Our target is tubulin-specific chaperone A from Prymnesium, or possibly one domain of that protein. The site we will look at is a largely helical surface, and the binder is a nanobody of 124 residues.

Here is the target: MSKNEIKDLKIKTSSCARTIKDLEYSKKEIAKQVDRIQQYTDDPERDIHDVKKQEEVLAEMHAGVPTEIDQLDKYLNLLQDIIEQYADNADIKATEEYSKAIEVERQAAKVLEEYRPS

And here is the starting nanobody: QVKLEESGGGSVQTGGSLRLTCAASGRTSSIKVMGWFRQAPGKEREFVSGIYLSGSITGYADSVKGRFTISRDNAKNTVDLQMNSLKPEDTAIYYCAAQDSYGTPYYISNVDYWGQGTQVTVSS

Here is the predicted structure of the unmutated complex.
Amino acid sequence: MSKNEIKDLKIKTSSCARTIKDLEYSKKEIAKQVDRIQQYTDDPERDIHDVKKQEEVLAEMHAGVPTEIDQLDKYLNLLQDIIEQYADNADIKATEEYSKAIEVERQAAKVLEEYRPS
Amino acid sequence: QVKLEESGGGSVQTGGSLRLTCAASGRTSSIKVMGWFRQAPGKEREFVSGIYLSGSITGYADSVKGRFTISRDNAKNTVDLQMNSLKPEDTAIYYCAAQDSYGTPYYISNVDYWGQGTQVTVSS
């Protein structure tokens, strides 16, 4: 078995996996910020300037998400290509690295569907 | 329930201007984000512009930046879209949209209320 082929699988897999984690983190941080602003709008001690400041933070968080989605789409295409490249190689298909690649490909496709439904 | 009514659509020549207005009525105090989407024939509905509750924080699709300006009047519960330097590719049905939450305005799935749409046609 070639170390280069296994290394290539690991690189493509980790690029997708890292980007999935970045999107999960962004999603959680956005949800926290949304909760904060909604609390501010209900709070009689807060005025519209307090809300405006938090809206600006939220807008910055939202603006970053399309870039992360484009990156995941790019990495998913590369991962799908390498999975198909080795589809007829029984030795590579038996590896943990190939099994992980398949799992991450499915996770990435699911994440993209949530943001870009067909 | 919230009702959104668009007005101001029509036909103009390339380089012309139109101003769209969306009036919200009903339970409008819950609305956090208002904005506009558009749908050209045979294409998916796409984000155009959005504006937050404060009226100061706005967003635009790249294709309309510098040409379109969104504004919000919370006393009247209206949102306007000033469309300048119109191009044939701006031809679409324009839909007013509103959200009860601060979810990302780019995503159709976050929209809670839609208007019926108004046609904008830009001839060459």
């Amino acid at each position: 078995m070639s170390k280069n082929e296994i290394k290539d699988l690991k690189i493509k897999t980790s690029s997708c996996a890292r980007t999935i984690k970045d999107l999960e983190y962004s999603k959680k941080e956005i949800a926290k910020q949304v909760d904060r602003i909604q609390q501010y709008t209900d709070d009689p001690e807060r005025d519209i300037h307090d809300v405006k400041k938090q809206e600006e933070v939220l807008a910055e968080m939202h603006a970053g998400v399309p870039t992360e989605i484009d990156q995941l789409d790019k990495y998913l295409n590369l991962l799908q290509d390498i999975i198909e490249q080795y589809a007829d190689n029984a030795d590579i298909k038996a590896t943990e690295e190939y099994s992980k690649a398949i799992e991450v490909e499915r996770q990435a496709a699911k994440v993209l569907e949530e943001y870009r439904p067909s | 329930q919230v009702k959104l009514e668009e007005s101001g659509g029509g036909s103009v020549q390339t380089g012309g201007s139109l101003r769209l207005t969306c009036a919200a009525s009903g339970r409008t105090s819950s609305i956090k984000v208002m904005g506009w989407f558009r749908q050209a024939p045979g294409k998916e509905r796409e984000f155009v512009s959005g504006i937050y509750l404060s009226g100061s924080i706005t967003g635009y699709a790249d294709s309309v930046k510098g040409r379109f300006t969104i504004s919000r009047d919370n006393a009247k519960n209206t949102v306007d879209l000033q469309m300048n330097s119109l191009k044939p590719e701006d031809t679409a049905i324009y839909y007013c949209a509103a959200q009860d939450s601060y979810g990302t305005p780019y995503y159709i799935s976050n929209v809670d209320y839609w208007g019926q749409g108004t046609q904008v046609t830009v001839s060459s």

The structures are modeled and nothing is measured, so take every effect on binding as a prediction. Residues are numbered sequentially along each chain, without an antibody numbering scheme. All edits are in the nanobody, and each mutant is compared with the current lead, the best design so far. At the outset that is the starting sequence, which cannot be placed on the target with confidence.

We begin with Y106M, in CDR3, and the predicted effect is negative. An aromatic ring gives way to a flexible, sulfur-containing chain. Neither version has a reliable position on the target, so we have no contacts to explain the drop.

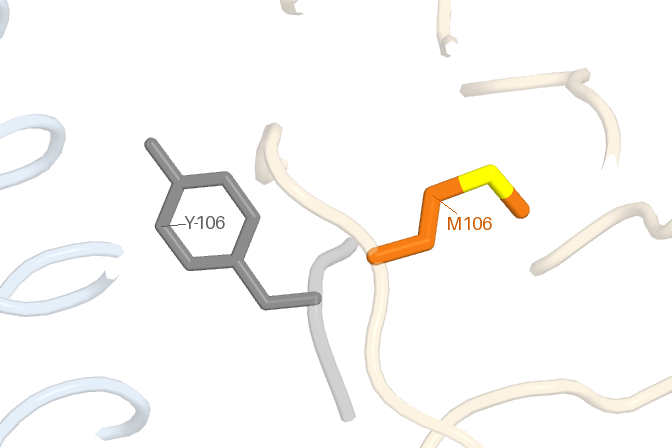
Y106M, with the old binder laid onto the new pose, the old side chain gray and the new one orange; target residues, blue in close-ups, are too distant to appear here. These views use one predicted model apiece and draw its polar contacts as dashes; the text counts only contacts that most of the models share.

Next is I57V+Y102D+G103T, whose predicted effect is also negative. It shortens a hydrophobic side chain in CDR2, while in CDR3 it swaps a ring for an acid and a glycine for a branched residue. The binding mode stays uncertain, and we cannot single out a cause.

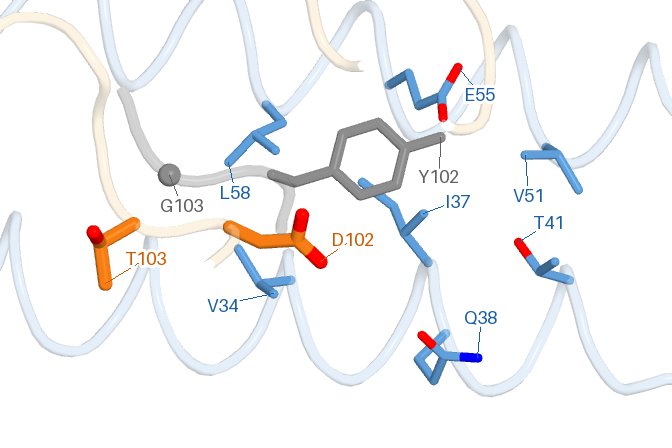
Y102D+G103T, with target residues including V34, I37, E55 and L58.

For Y52N+D100E+Y107R, we again get a negative predicted effect. Two tyrosines become an amide and a cation, and an acid grows by one carbon. Losing aromatic surface may matter, but without a dependable complex that is a guess.

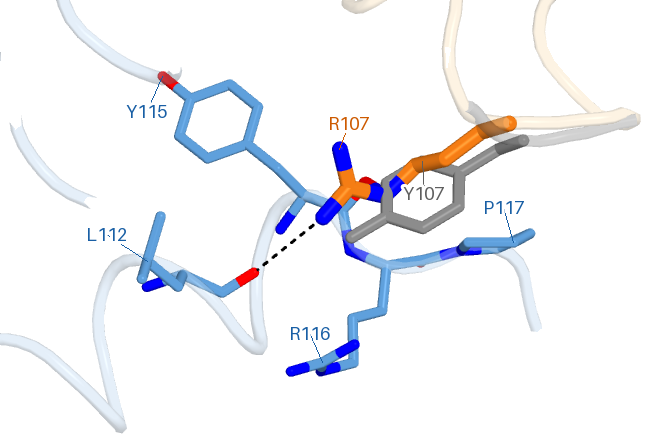
Y107R near target L112, Y115, R116 and P117, with the old binder laid onto the new pose.

Now take Y52H+Y102P+Y106L. The prediction is negative. Three tyrosines go at once, and proline restricts the CDR3 backbone. The nanobody still has no settled orientation, so the reason remains open.

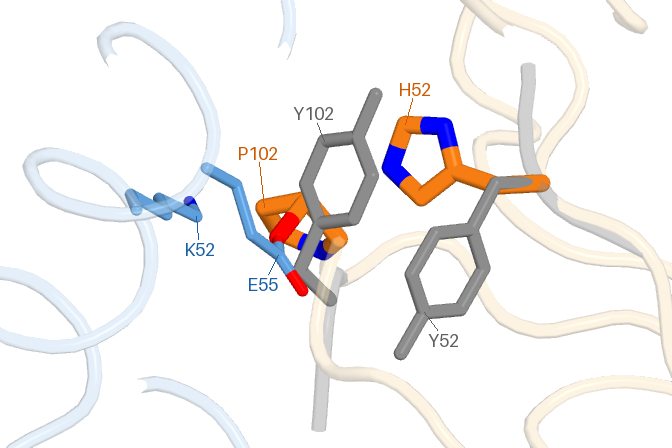
Y52H+Y102P near target K52 and E55, with the old binder superimposed on the new pose.

With Y52R+S54I+Y102H, the predicted effect is negative too. CDR2 gains a positive charge and a hydrophobic branch, and CDR3 gets a smaller, more polar ring. No trustworthy interface emerges for us to interpret.

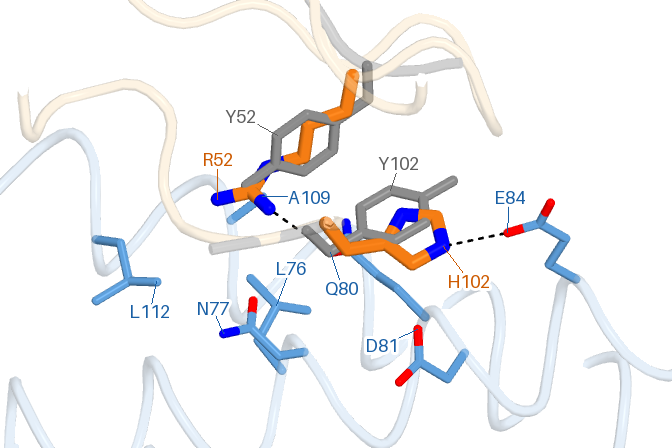
Y52R+Y102H, with the old binder laid onto the new pose and target residues including N77, Q80, D81 and E84.

I57R+G103P+Y106L has a negative predicted effect as well. It adds charge to CDR2, exchanges the most flexible residue for the most constrained in CDR3, and removes a ring. Placement is still unresolved, and the starting sequence remains the current lead.

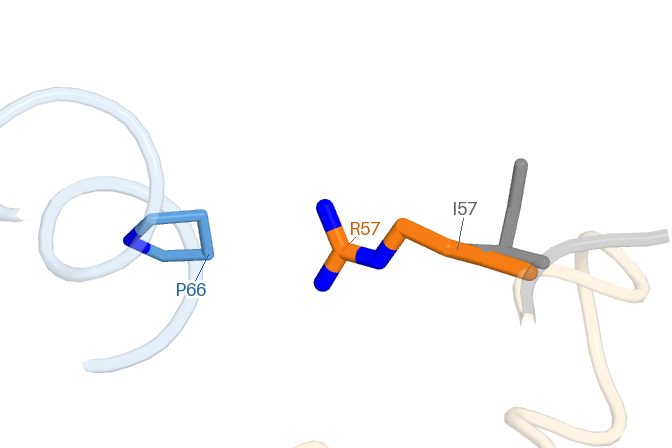
I57R near target P66, with the old binder overlaid on the new pose.

Then comes S54T+T104N+Y107F. The predicted effect is strongly positive, and we now have a confident complex to read. In CDR2, T54 lies against target I48, K52 and E55 and hydrogen-bonds to that glutamate. Threonine suits such a mixed patch, offering a methyl group alongside its hydroxyl. In CDR3, N104 rests on target H62 and hydrogen-bonds to both its side chain and its backbone. F107 settles among target V65, P66, I69 and Y115, a largely hydrophobic patch where the old tyrosine's hydroxyl might have been costly to bury.

Each edit makes chemical sense, but they arrive together and we cannot divide the credit. All three are carried forward in the current lead.

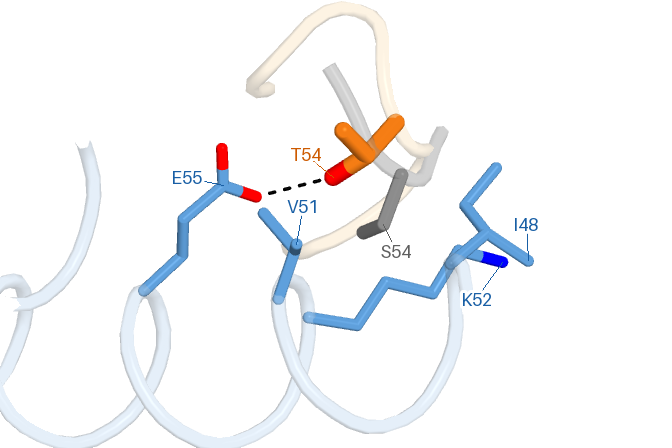
S54T with target I48, V51, K52 and E55.

On that background we try Y106W, and the predicted effect is essentially neutral. Tryptophan covers the same target residues as tyrosine: H62, A63 and P66. Elsewhere, binder Y52 gains a hydrogen bond to target H62, binder N104 loses its bond to that side chain, and binder S109 loses contact with target P117. Either ring seems to serve, and the current lead keeps Y106.

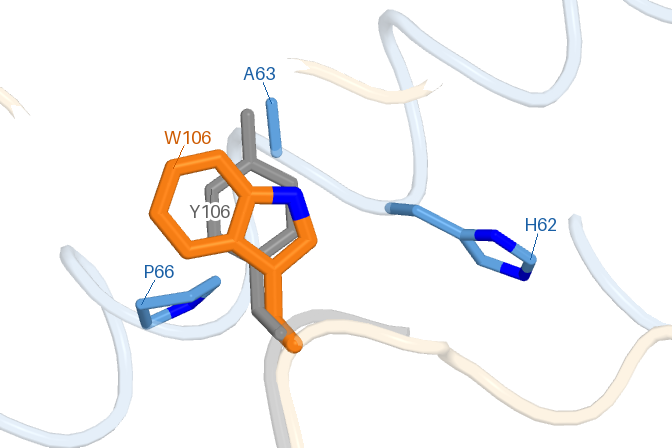
Y106W with target H62, A63 and P66.

What about N104W+F107W+S109Y? Here the predicted effect is strongly negative. Previously N104 hydrogen-bonded to target H62, F107 occupied the hydrophobic patch, and S109 lay against target P117. All three side chains grow, and the complex is no longer well defined. Crowding is a plausible cause, as is the loss of the asparagine's hydrogen bonds.

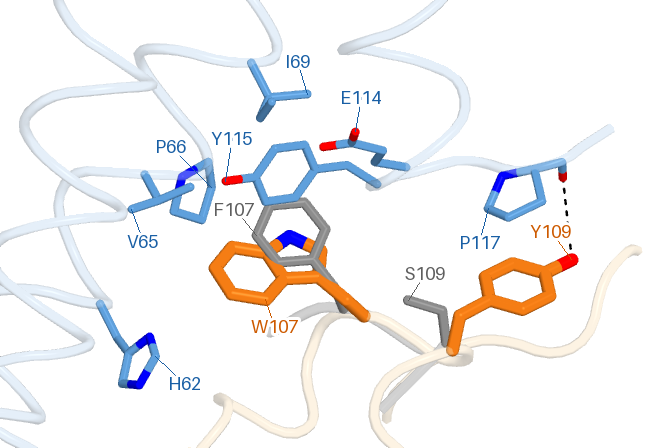
F107W+S109Y with target residues including V65, P66, I69, Y115 and P117.

The single edit Y102T has a large negative predicted effect. In the current lead, this tyrosine spans target V34, I37, E55 and L58 and hydrogen-bonds to E55, while its backbone bonds to target H62. With threonine, reliable placement is lost. Threonine has a hydroxyl too, but presumably lacks the reach and surface to cover those hydrophobic residues while meeting the glutamate.

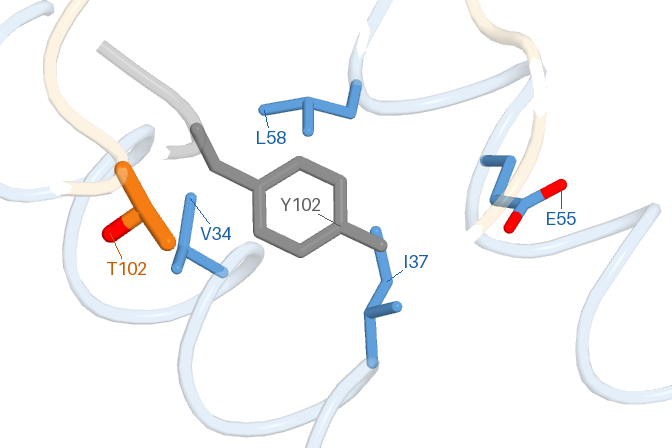
Y102T with target V34, I37, E55 and L58.

We turn to Y52P+T58S+N104R, where the prediction is strongly negative. Binder Y52 had leaned on target E55 and L58, T58 only grazed target A59, and N104 bonded to target H62. The mutant has no convincing binding mode. Proline may distort CDR2, and arginine may be too long to reproduce the asparagine's bonds, but these possibilities are not separated here.

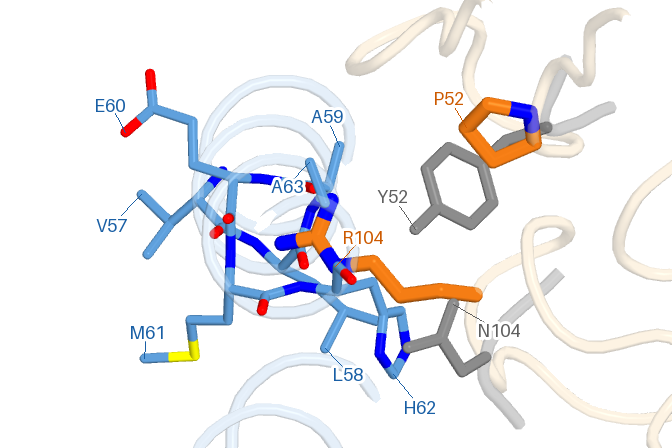
Y52P+N104R laid onto the earlier design's pose, with target residues including L58, A59 and H62.

Consider F107R by itself. Its predicted effect is negative, by a wide margin. The phenyl ring that sat among target V65, P66, I69 and Y115 becomes a flexible, charged chain, and confidence in the complex collapses. The likely reason is that this patch rewards nonpolar surface and offers little compensation for burying a charge.

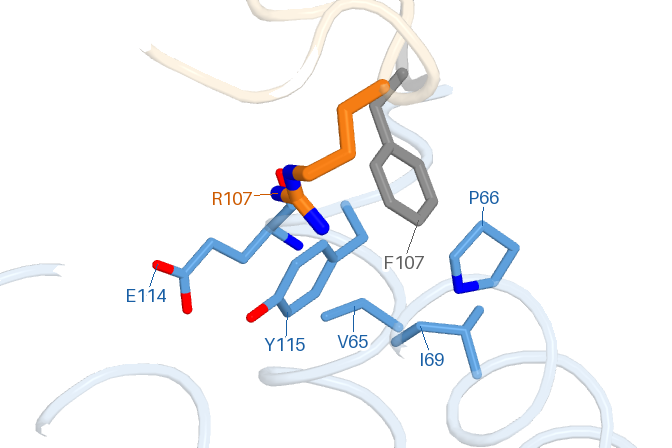
F107R laid onto the earlier design's pose, with target V65, P66, I69, E114 and Y115.

For G103S, the predicted effect is positive. Glycine only brushes target H62, and serine does the same, so the contacts do not explain the gain. Perhaps a small side chain steadies the loop between binder Y102 and N104. S103 joins the three earlier edits in the current lead.

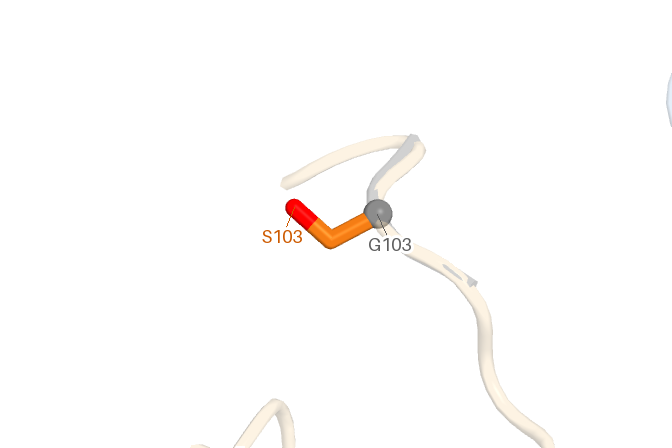
G103S, with no target residue near enough to be drawn.

Next, S56G+N104S+F107S gives a strongly negative predicted effect. Glycine removes the hydroxyl through which S56 bonded to target E55. Serine at 104 shortens the reach toward target H62, and serine at 107 takes the ring away from the hydrophobic patch. The nanobody loses its defined position, plausibly because three parts of the interface are trimmed together.

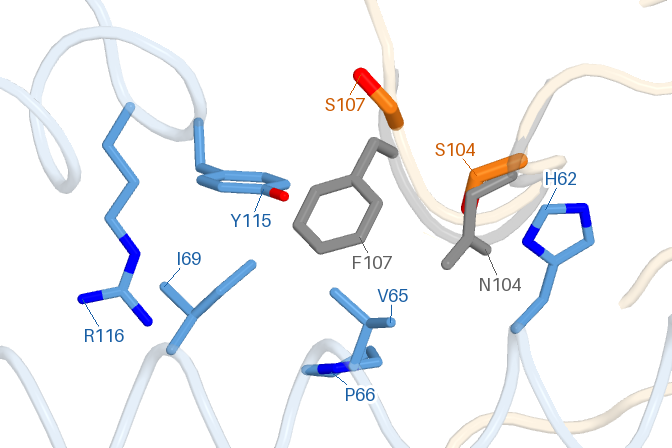
N104S+F107S with target residues including H62, V65, P66, I69 and Y115.

With I57L+F107V+S109F, the predicted effect is again large and negative. Binder I57 had only a glancing contact with target A59, while F107 covered the hydrophobic patch and S109 met target P117. The new residues are all nonpolar, yet no reliable complex forms in the model. Valine may be too small at 107, or phenylalanine too large at 109.

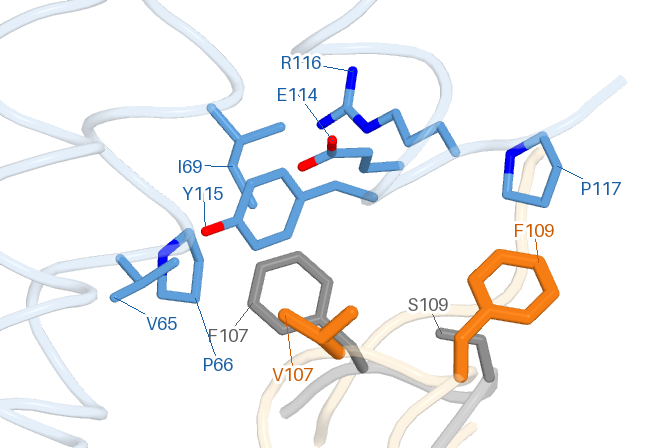
F107V+S109F with target residues including V65, I69, Y115 and P117.

Now G55R+S103T+P105L: the prediction comes out strongly negative. Before these edits, G55 lightly touched target K52, S103 skimmed target H62, and P105 rested against that histidine. Afterward the placement is uncertain. Arginine might be repelled by the lysine, and losing glycine or proline could reshape either loop, though no one edit can be blamed.

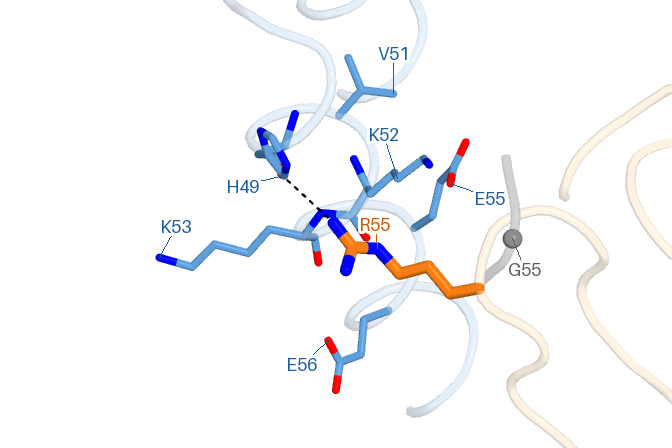
G55R with target residues including K52, K53, E55 and E56.

For Y52W+N104P+F107D, we see a strongly negative predicted effect. Binder Y52, which lay against target E55, becomes bulkier. Proline removes the amide that N104 presented to target H62, and aspartate puts a charge where F107 met hydrophobic residues. The model no longer finds a secure arrangement. That fits what we saw with F107R, although the other two edits may contribute.

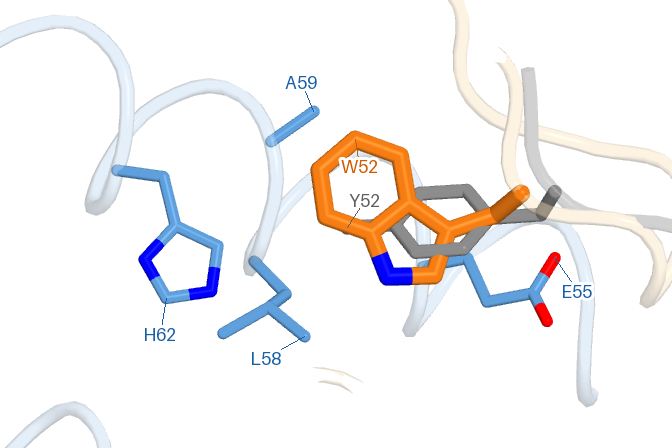
Y52W laid onto the earlier design's pose, with target E55, L58, A59 and H62.

Take L53W+Q99L+I108P. The predicted effect is positive, and all three edits are carried forward. L53 had no consistent contact, whereas W53 hydrogen-bonds to target E55, something an indole NH can do and a leucine side chain cannot. Positions 99 and 108 make no lasting contact before or after, though they could influence the shape of CDR3. Meanwhile, binder N104 loses its bond to the side chain of target H62 but keeps the one to the backbone. The tryptophan's new bond is an appealing explanation, but that edit is never tested alone.

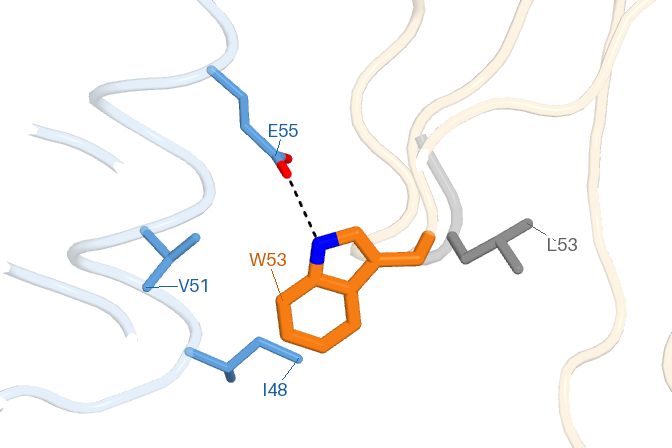
L53W with target I48, V51 and E55.

That mutant is the best design overall. It carries L53W+S54T+Q99L+G103S+T104N+Y107F+I108P, has a confidently modeled interface, and is predicted to be far better than the start.

Here is its sequence: QVKLEESGGGSVQTGGSLRLTCAASGRTSSIKVMGWFRQAPGKEREFVSGIYWTGSITGYADSVKGRFTISRDNAKNTVDLQMNSLKPEDTAIYYCAALDSYSNPYFPSNVDYWGQGTQVTVSS

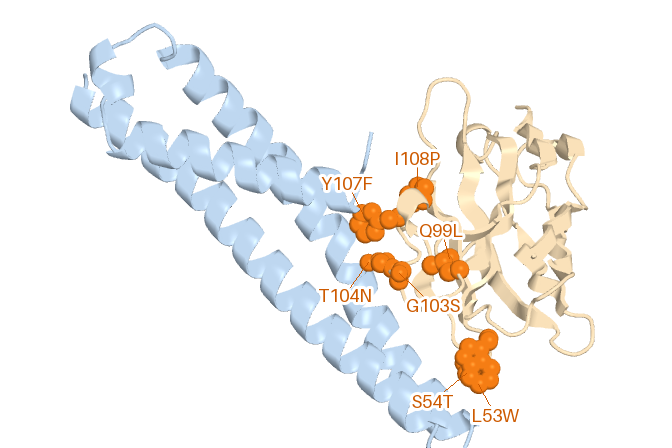
The whole final complex, with the target pale blue, the binder pale orange, and side chains that differ from the start as orange spheres.

So what does this target want from a binder? The predictions favor engaging three neighboring areas. The first centers on target E55, which takes hydrogen bonds from binder W53, T54, S56 and Y102, with Y52 alongside. Donors that also bring nonpolar surface seem well suited here. The clearest case is Y102, whose ring covers target V34, I37 and L58, and for which threonine is no substitute.

The second surrounds target H62. Here the favored design has a compact amide at binder position 104 bonding to the target's backbone, proline at 105, and an aromatic ring at 106, where tyrosine and tryptophan do about equally well. At 103, serine is preferred to glycine, despite making little contact.

The third is the hydrophobic patch of target V65, P66, I69 and Y115. The predictions favor phenylalanine at binder position 107, with a small serine at 109 touching target P117 and bonding to the backbone of target Y115.

As for what to avoid, the firmest predicted warnings are against arginine at 107 and cutting Y102 down to threonine. Other replacements of F107 or N104, bulky rings at 109, and the combination that alters G55, S103 and P105 also fare badly, but those edits come in groups, so their individual costs remain uncertain.